Side-chain substitutions in a nanobody directed at a PemK/MazF family toxin

A tryptophan carried on a helix was the most distinctive residue of the site, which also took in arginines, a loop bearing an aspartate, and an adjoining strand. The target was a type II toxin-antitoxin system PemK/MazF family toxin from Alcaligenaceae, and the binder was a nanobody of 120 residues.

Target sequence: MSGRGSLVTVAFQGDLGKPRPALIIQSDLLAEMQSVIVCPITSDIRDTAFRVTIEPNPANGLQSLSQVMVDKIATLSRSKIGKTIGQLDSERMRAVERTLLWVVGIA

Starting nanobody sequence: EVQLVESGGGVVQPGRSLRLSCAASGFSFRLYYMHWVRQAPGKGLEWIGNIEPIGVANYNPSLKSLVTISRDDSTNTLYLQMNSLRAEDTAIYYCARGPSLPKVRYLRYWGKGTLVTVSS

This is the structural model for those sequences.
Amino acid sequence: MSGRGSLVTVAFQGDLGKPRPALIIQSDLLAEMQSVIVCPITSDIRDTAFRVTIEPNPANGLQSLSQVMVDKIATLSRSKIGKTIGQLDSERMRAVERTLLWVVGIA
Amino acid sequence: EVQLVESGGGVVQPGRSLRLSCAASGFSFRLYYMHWVRQAPGKGLEWIGNIEPIGVANYNPSLKSLVTISRDDSTNTLYLQMNSLRAEDTAIYYCARGPSLPKVRYLRYWGKGTLVTVSS
Repeated sequence: MSGRGSLVTVAFQGDLGKPRPALIIQSDLLAEMQSVIVCPITSDIRDTAFRVTIEPNPANGLQSLSQVMVDKIATLSRSKIGKTIGQLDSERMRAVERTLLWVVGIA
Repeated sequence: EVQLVESGGGVVQPGRSLRLSCAASGFSFRLYYMHWVRQAPGKGLEWIGNIEPIGVANYNPSLKSLVTISRDDSTNTLYLQMNSLRAEDTAIYYCARGPSLPKVRYLRYWGKGTLVTVSS
């Protein structure tokens, strides 16, 4: 069972056979819910601050320099979650958390 | 076009403080991480730190006690405060725009730099 900070594959609507990585940001307290809150991950790099850049490493399972798109946070059915590919380190998770607060207008 | 212009460099005596400025134009300054980098004579590029849109600064651990980074989004200006300067702080100081990583190799847009010379 994948929890907060896990990188997973996601079947986004309209994309034939091309699952994409995403970061689970949902609280582990909500693990029994049928939906999951995620941020998509892209390798199309931009330097805006609402994206958090992640270097690939064995722990996170990414294959190239990637970015968490915090401005694209979404709720998906658990049926759209495929396999777990890795885990994001705590320092990068804190960066995502700070960015989320800014993007949603709290900070 | 992105433009970054550093200022405030010059000759300063050891033990003194100096504040550098970087005037930014050509982009929505408040939406970007901004970075400071320096290059001492004959040395490689050294990342000093960056600052997030919400004002949180992150520093090279070796320089953390020596510098303070701040930003003013109303004037599109990035600042570097340096204290208790020593001769080894002699360098060209650059501001740069880049992604959220603390690594020089990912910085895409650079100013021309401002020279700081620490000399008695």

All structures were predicted, and effects on binding were computed from them rather than measured. Residues were numbered sequentially along each chain, without an antibody numbering scheme.

At the start, all three of the nanobody's binding loops met the target. CDR1 lay against target residues D47, T48, A49 and W102, and CDR2 against A49, R98, W102 and A107, while CDR3 reached D47, T53, E55, L65 and R92. In each round, one substitution was made in the parent sequence, meaning the best design up to that point.

Round 1. The first substitution was V56F, in CDR2, and predicted binding improved. The valine had made no steady contact with the target, whereas phenylalanine lay against target R98. An aromatic ring suits the flat, charged end of an arginine, which may explain the gain. Elsewhere, binder E52 also settled against R98 and the backbone of binder S100 formed a hydrogen bond to target R92, although binder R105 lost its salt bridge to target E55. V56F was carried forward.

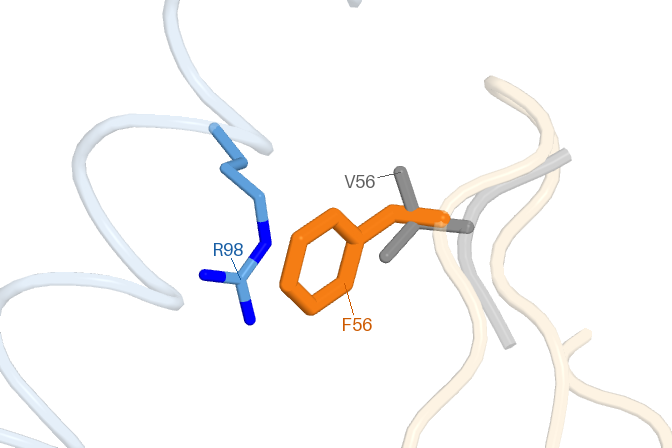
V56F beside target R98, with the old side chain in gray, the new one in orange and the target residue in blue. In every panel, a dashed line is a polar contact in that particular model; only those that persist from model to model count as bonds in the text.

Round 2. Y33V, in CDR1, was predicted to enhance affinity. Both side chains rested on target A49, so the smaller valine may simply have fitted the space better. Binder K103 gained packing against target E55, while binder E52 lost its packing against target R98 and binder S100 its hydrogen bond to the backbone of target T53. Y33V joined V56F in the parent sequence.

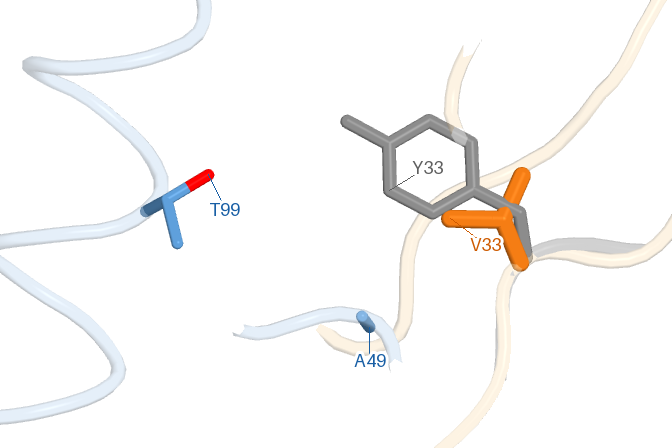
Y33V shown with target A49 and T99.

Round 3. For P99L, in CDR3, the predicted outcome was a gain of affinity. Proline had touched only D47 on the target, whereas leucine also reached I45 and T53, probably burying more nonpolar surface. Binder S100 recovered its hydrogen bond to the T53 backbone, and binder I54 renewed its contact with target W102. P99L was kept alongside the two earlier substitutions.

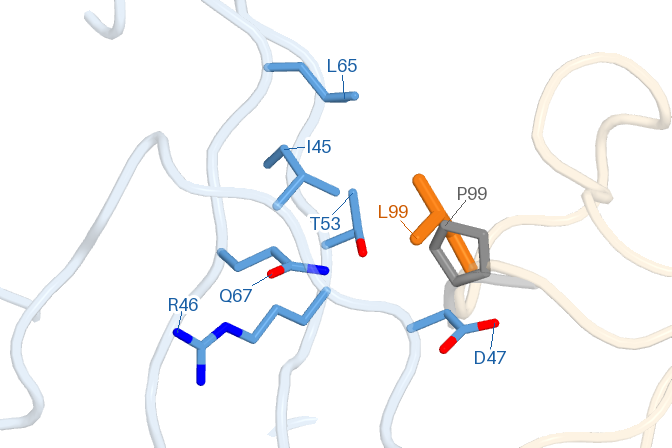
P99L among target I45, R46, D47, T53, L65 and Q67.

Round 4. The computed consequence of F56N was weakened binding. Asparagine still touched target R98 from CDR2, but its small polar amide presumably made a poorer partner for the arginine than a broad ring. Binder S100 also lost its hydrogen bonds to target T53 and R92. Phenylalanine was retained.

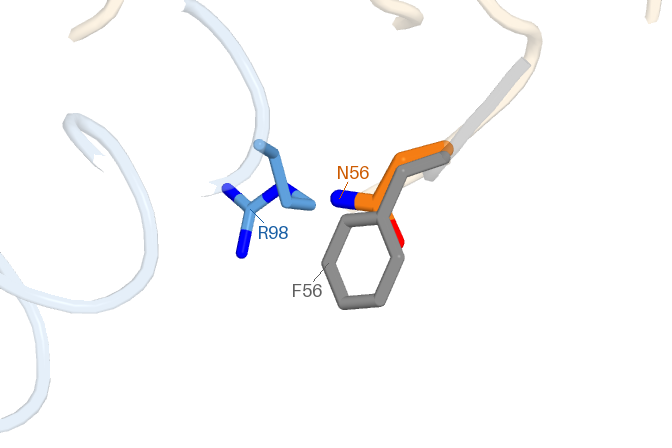
F56N next to target R98.

Round 5. Given P53I, in CDR2, the variant was expected to fall short of the parent sequence in binding. Isoleucine met target A49 and W102 just as proline had, and binder L101 gained a contact with target R92, so the contacts did not explain the loss. Proline, which was kept, restricts the backbone and may have held the loop in a favorable shape.

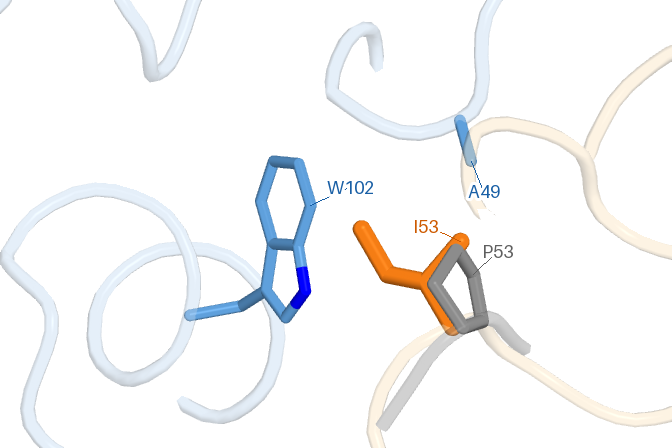
P53I with target A49 and W102.

Round 6. When F56Y was examined, predicted binding held at about the same level. Tyrosine lay against target R98 as phenylalanine had, and no other contact changed. Set beside the poorer results for valine and asparagine, this suggested that the aromatic ring was the useful feature and that the hydroxyl added little. The parent sequence was unchanged.

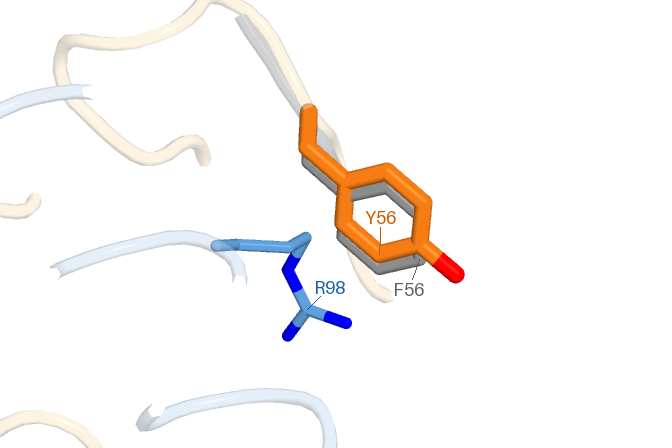
F56Y alongside target R98.

Round 7. R30G, in CDR1, was classed as roughly neutral for predicted affinity. Both residues made only glancing contact with target W102. Since a long, charged side chain could be removed with so little effect, the position appeared peripheral to the interface. The substitution was not adopted.

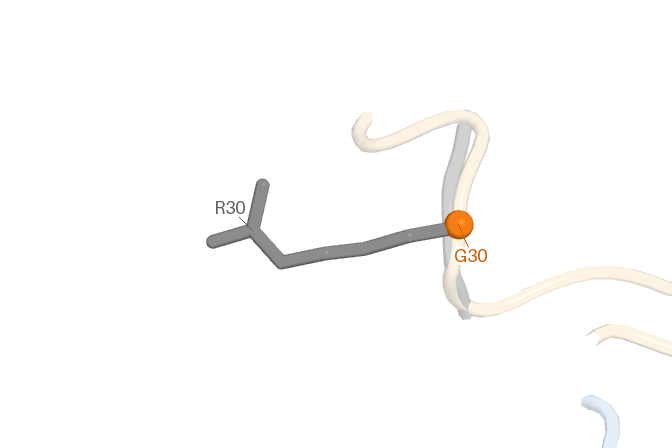
R30G, with no target residue near enough to be drawn.

Round 8. For G98K, in CDR3, the prediction was a large loss of affinity. The glycine had only grazed target D47, and the lysine variant could not be placed reliably on the target, so its contacts were unknown. A nearby aspartate might seem to invite a positive charge, but the loop probably depended on the small size or backbone freedom of glycine, which was retained.

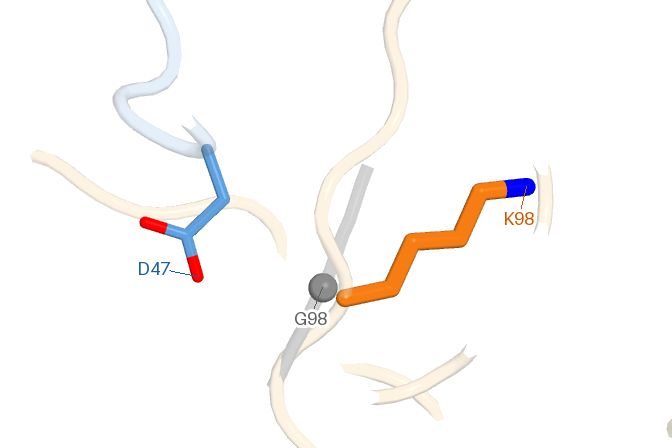
G98K near target D47, with the variant laid onto the pose of the parent sequence.

Round 9. P53V resulted in weaker modelled binding. Valine preserved this CDR2 position's contacts with target A49 and W102, but binder V33 came away from A49 and binder I54 from W102. As with isoleucine, a branched hydrophobic residue did not stand in for proline, whose ring may have helped to position its neighbors. The variant was set aside.

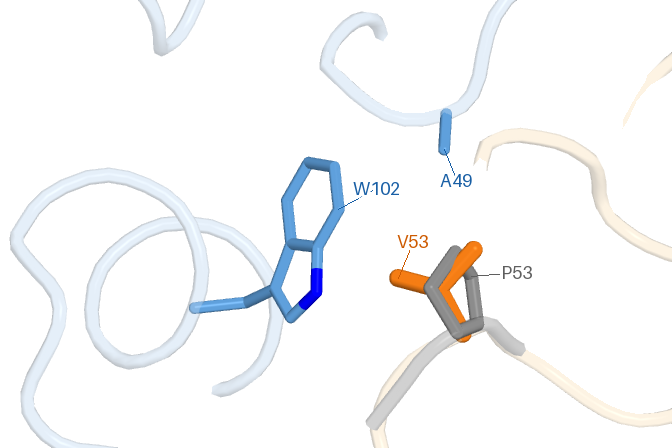
P53V beside target A49 and W102.

Round 10. With L99H, the variant was expected to bind far less well than the parent sequence. Histidine kept this CDR3 position against target I45 and D47 but no longer reached T53. Around target R92, binder S100 exchanged its backbone hydrogen bond for one from its side chain, and binder L101 gained a contact. The flat, polar imidazole probably suited this surface poorly, and leucine stayed.

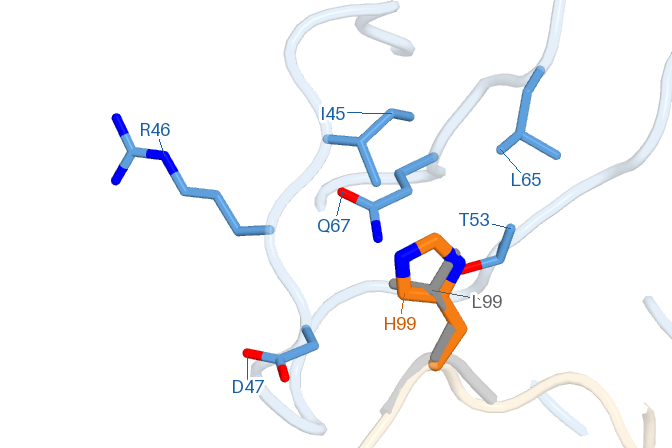
L99H among target I45, R46, D47, T53, L65 and Q67.

Round 11. The V33A variant was predicted to associate with the target much less readily than the parent sequence. Alanine scarcely reached target A49, and binder S100 lost its hydrogen bonds to target T53 and R92. Valine, which was kept, had now outranked both a larger and a smaller residue, suggesting that this CDR1 position called for an intermediate size.

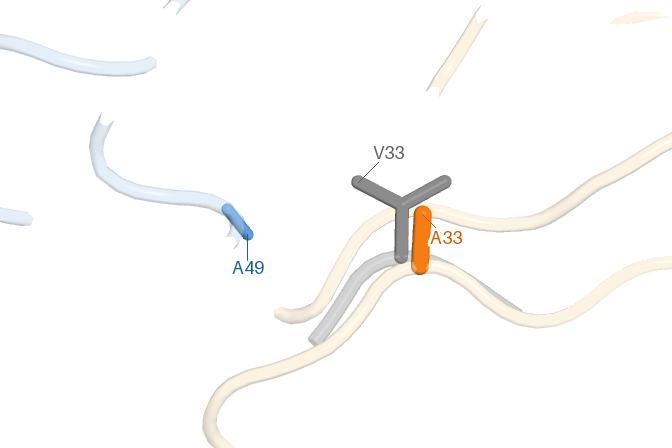
V33A next to target A49.

Round 12. Given L99I, binding was expected to fall below that of the parent sequence. Isoleucine touched target D47 and T53 but missed I45. Binder S100 again lost both hydrogen bonds, and binder K103 no longer packed against target E55. Because the two isomers differ in where they branch, shape seemed to matter as well as hydrophobicity. Leucine, the only residue tried here that spanned I45, D47 and T53, was retained.

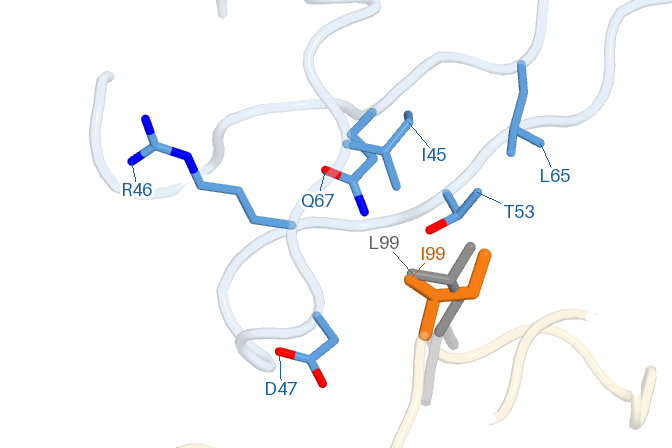
L99I with target I45, R46, D47, T53, L65 and Q67.

Round 13. The next substitution was P53W, and predicted binding worsened greatly. Tryptophan still contacted target A49 and W102, but binder I54 lost its contact with target A107. That change alone hardly accounted for so large a decline. The bulky indole may have crowded CDR2, adding to the cost of removing proline, and it was not adopted.

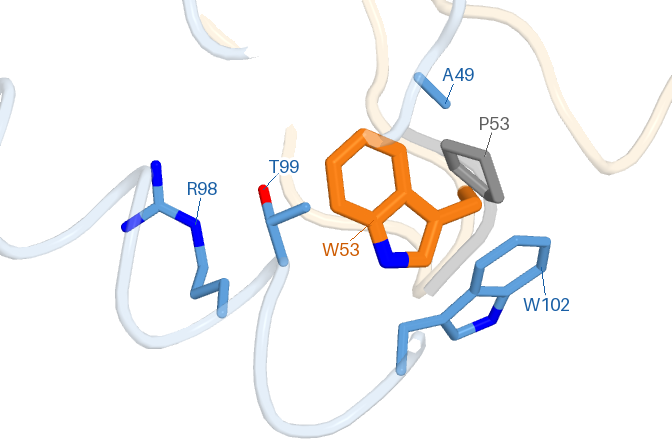
P53W among target A49, R98, T99 and W102.

Round 14. E52Q, in CDR2, was computed to reduce affinity. Glutamate had formed a salt bridge with target R98, whereas glutamine found no lasting partner on the target, and the hydrogen bonds from binder S100 to target T53 and R92 disappeared too. The two side chains are similar in size, so the missing negative charge was the likely cause. Glutamate was kept.

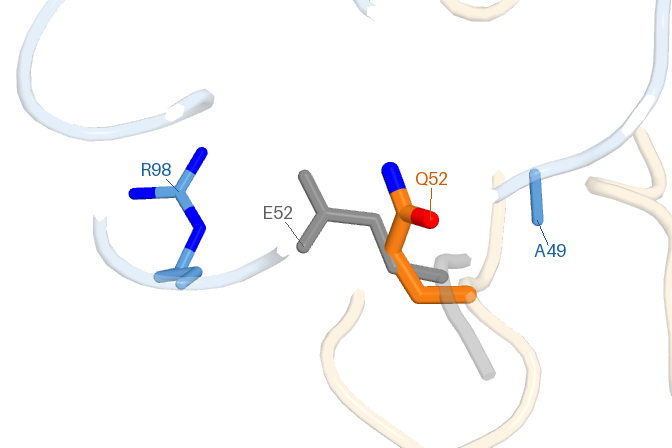
E52Q shown with target A49 and R98.

Round 15. For S100I, in CDR3, a large loss of affinity was predicted. Isoleucine kept the hydrogen bond from its own backbone to target R92 and touched target V52, but lacked the hydroxyl with which serine had bonded to the backbone of target T53. A branched, nonpolar group probably sat badly against that polar backbone. Serine remained in the parent sequence.

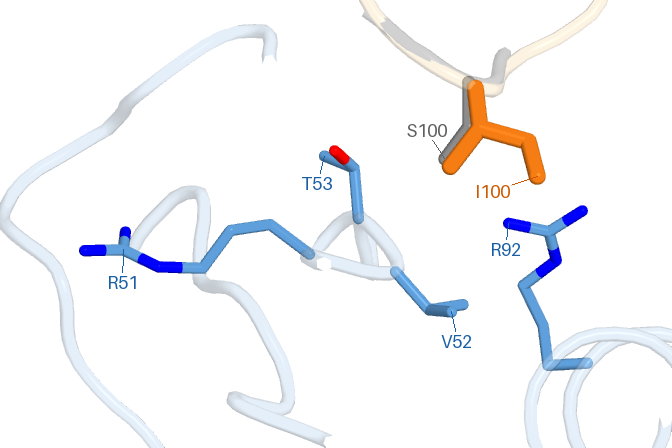
S100I beside target R51, V52, T53 and R92.

Round 16. The modelled consequence of S100Q was essentially preserved binding. Glutamine also gave up the hydrogen bond to target T53, but it bonded to target R92 through its side chain as well as its backbone. The contrast with isoleucine suggested that one polar interaction could compensate for another here. With no clear gain, the substitution was not carried forward.

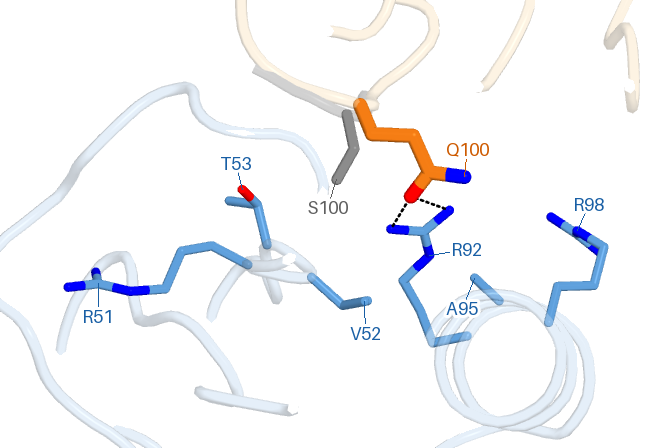
S100Q among target R51, V52, T53, R92, A95 and R98.

Round 17. The Y32F variant, altered in CDR1, was predicted to associate about as readily as the parent sequence. Either ring lay against target D47 and T48, implying that the tyrosine hydroxyl contributed little to this contact. Tyrosine was left in place.

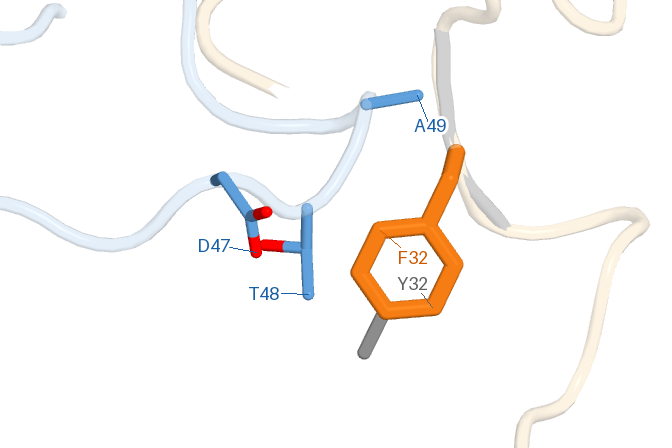
Y32F alongside target D47, T48 and A49.

Round 18. Given G98M, the variant was expected to bind less well than the parent sequence. Methionine, like glycine, only brushed target D47, while binder S100 lost its hydrogen bond to the backbone of target T53. The added side chain thus gained no contact and may have distorted CDR3, even without carrying a charge. Glycine was retained.

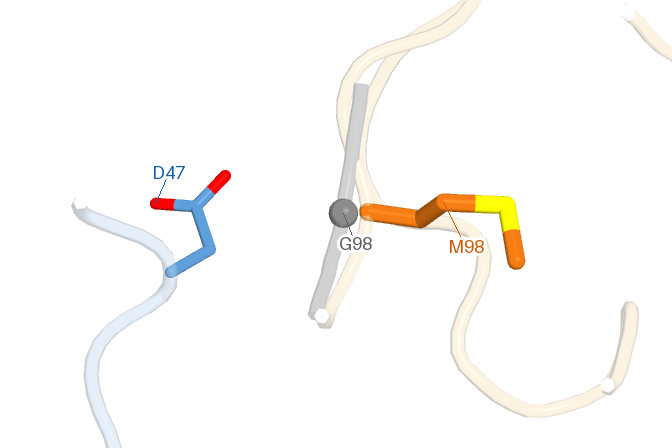
G98M near target D47.

Round 19. When G98R was examined, predicted binding worsened sharply. Where glycine had lain lightly against target D47, the arginine variant yielded no trustworthy arrangement of the complex, and it was set aside. All three long side chains tried here had fared worse than glycine, the two positive ones most of all. Bulk was a plausible common cause, perhaps compounded by repulsion from the adjacent binder R97, which already paired with D47.

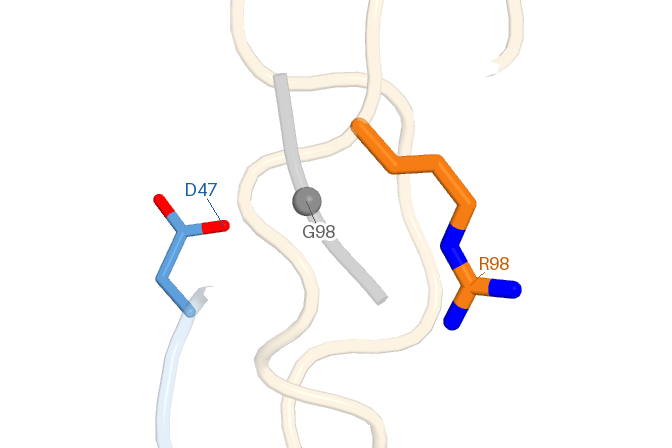
G98R and target D47, with the variant superimposed on the pose of the parent sequence.

The best design overall carried V56F, Y33V and P99L. Its predicted binding was far better than that of the starting nanobody, and its interface was modelled with confidence.

Final nanobody sequence: EVQLVESGGGVVQPGRSLRLSCAASGFSFRLYVMHWVRQAPGKGLEWIGNIEPIGFANYNPSLKSLVTISRDDSTNTLYLQMNSLRAEDTAIYYCARGLSLPKVRYLRYWGKGTLVTVSS

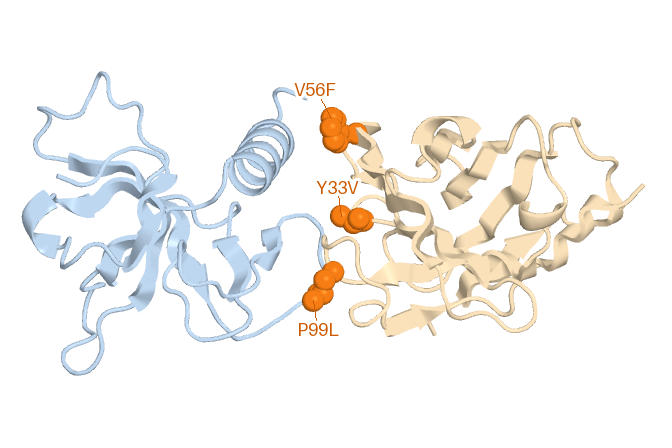
The whole final complex, with the target in pale blue, the binder in pale orange and the side chains that differ from the start as orange spheres.

Against target R98, the predictions favored an aromatic ring at binder position 56, either phenylalanine or tyrosine, together with the negative charge of binder E52. Target A49 was best met by a medium-sized valine at binder position 33, and the surface it shared with W102 by proline at position 53. In CDR3, they favored glycine at 98, leucine at 99 to span target I45, D47 and T53, and a hydrogen-bonding serine or glutamine at 100. Binder position 32 accepted tyrosine or phenylalanine, and position 30 tolerated the loss of its side chain.

Other parts of the modelled interface were never varied, so their requirements remained untested. Binder L31 formed a backbone hydrogen bond with target A49 and, with binder I54, lay against target W102. Binder R97 paired with target D47, and binder L101, K103, R105 and Y106 gathered around target E55.

On the binder, the predictions argued most strongly against lysine or arginine at 98, tryptophan at 53, alanine at 33, histidine at 99 and isoleucine at 100. They also disfavored methionine at 98, valine or isoleucine at 53, tyrosine at 33, proline or isoleucine at 99, valine or asparagine at 56, and removal of the charge at 52.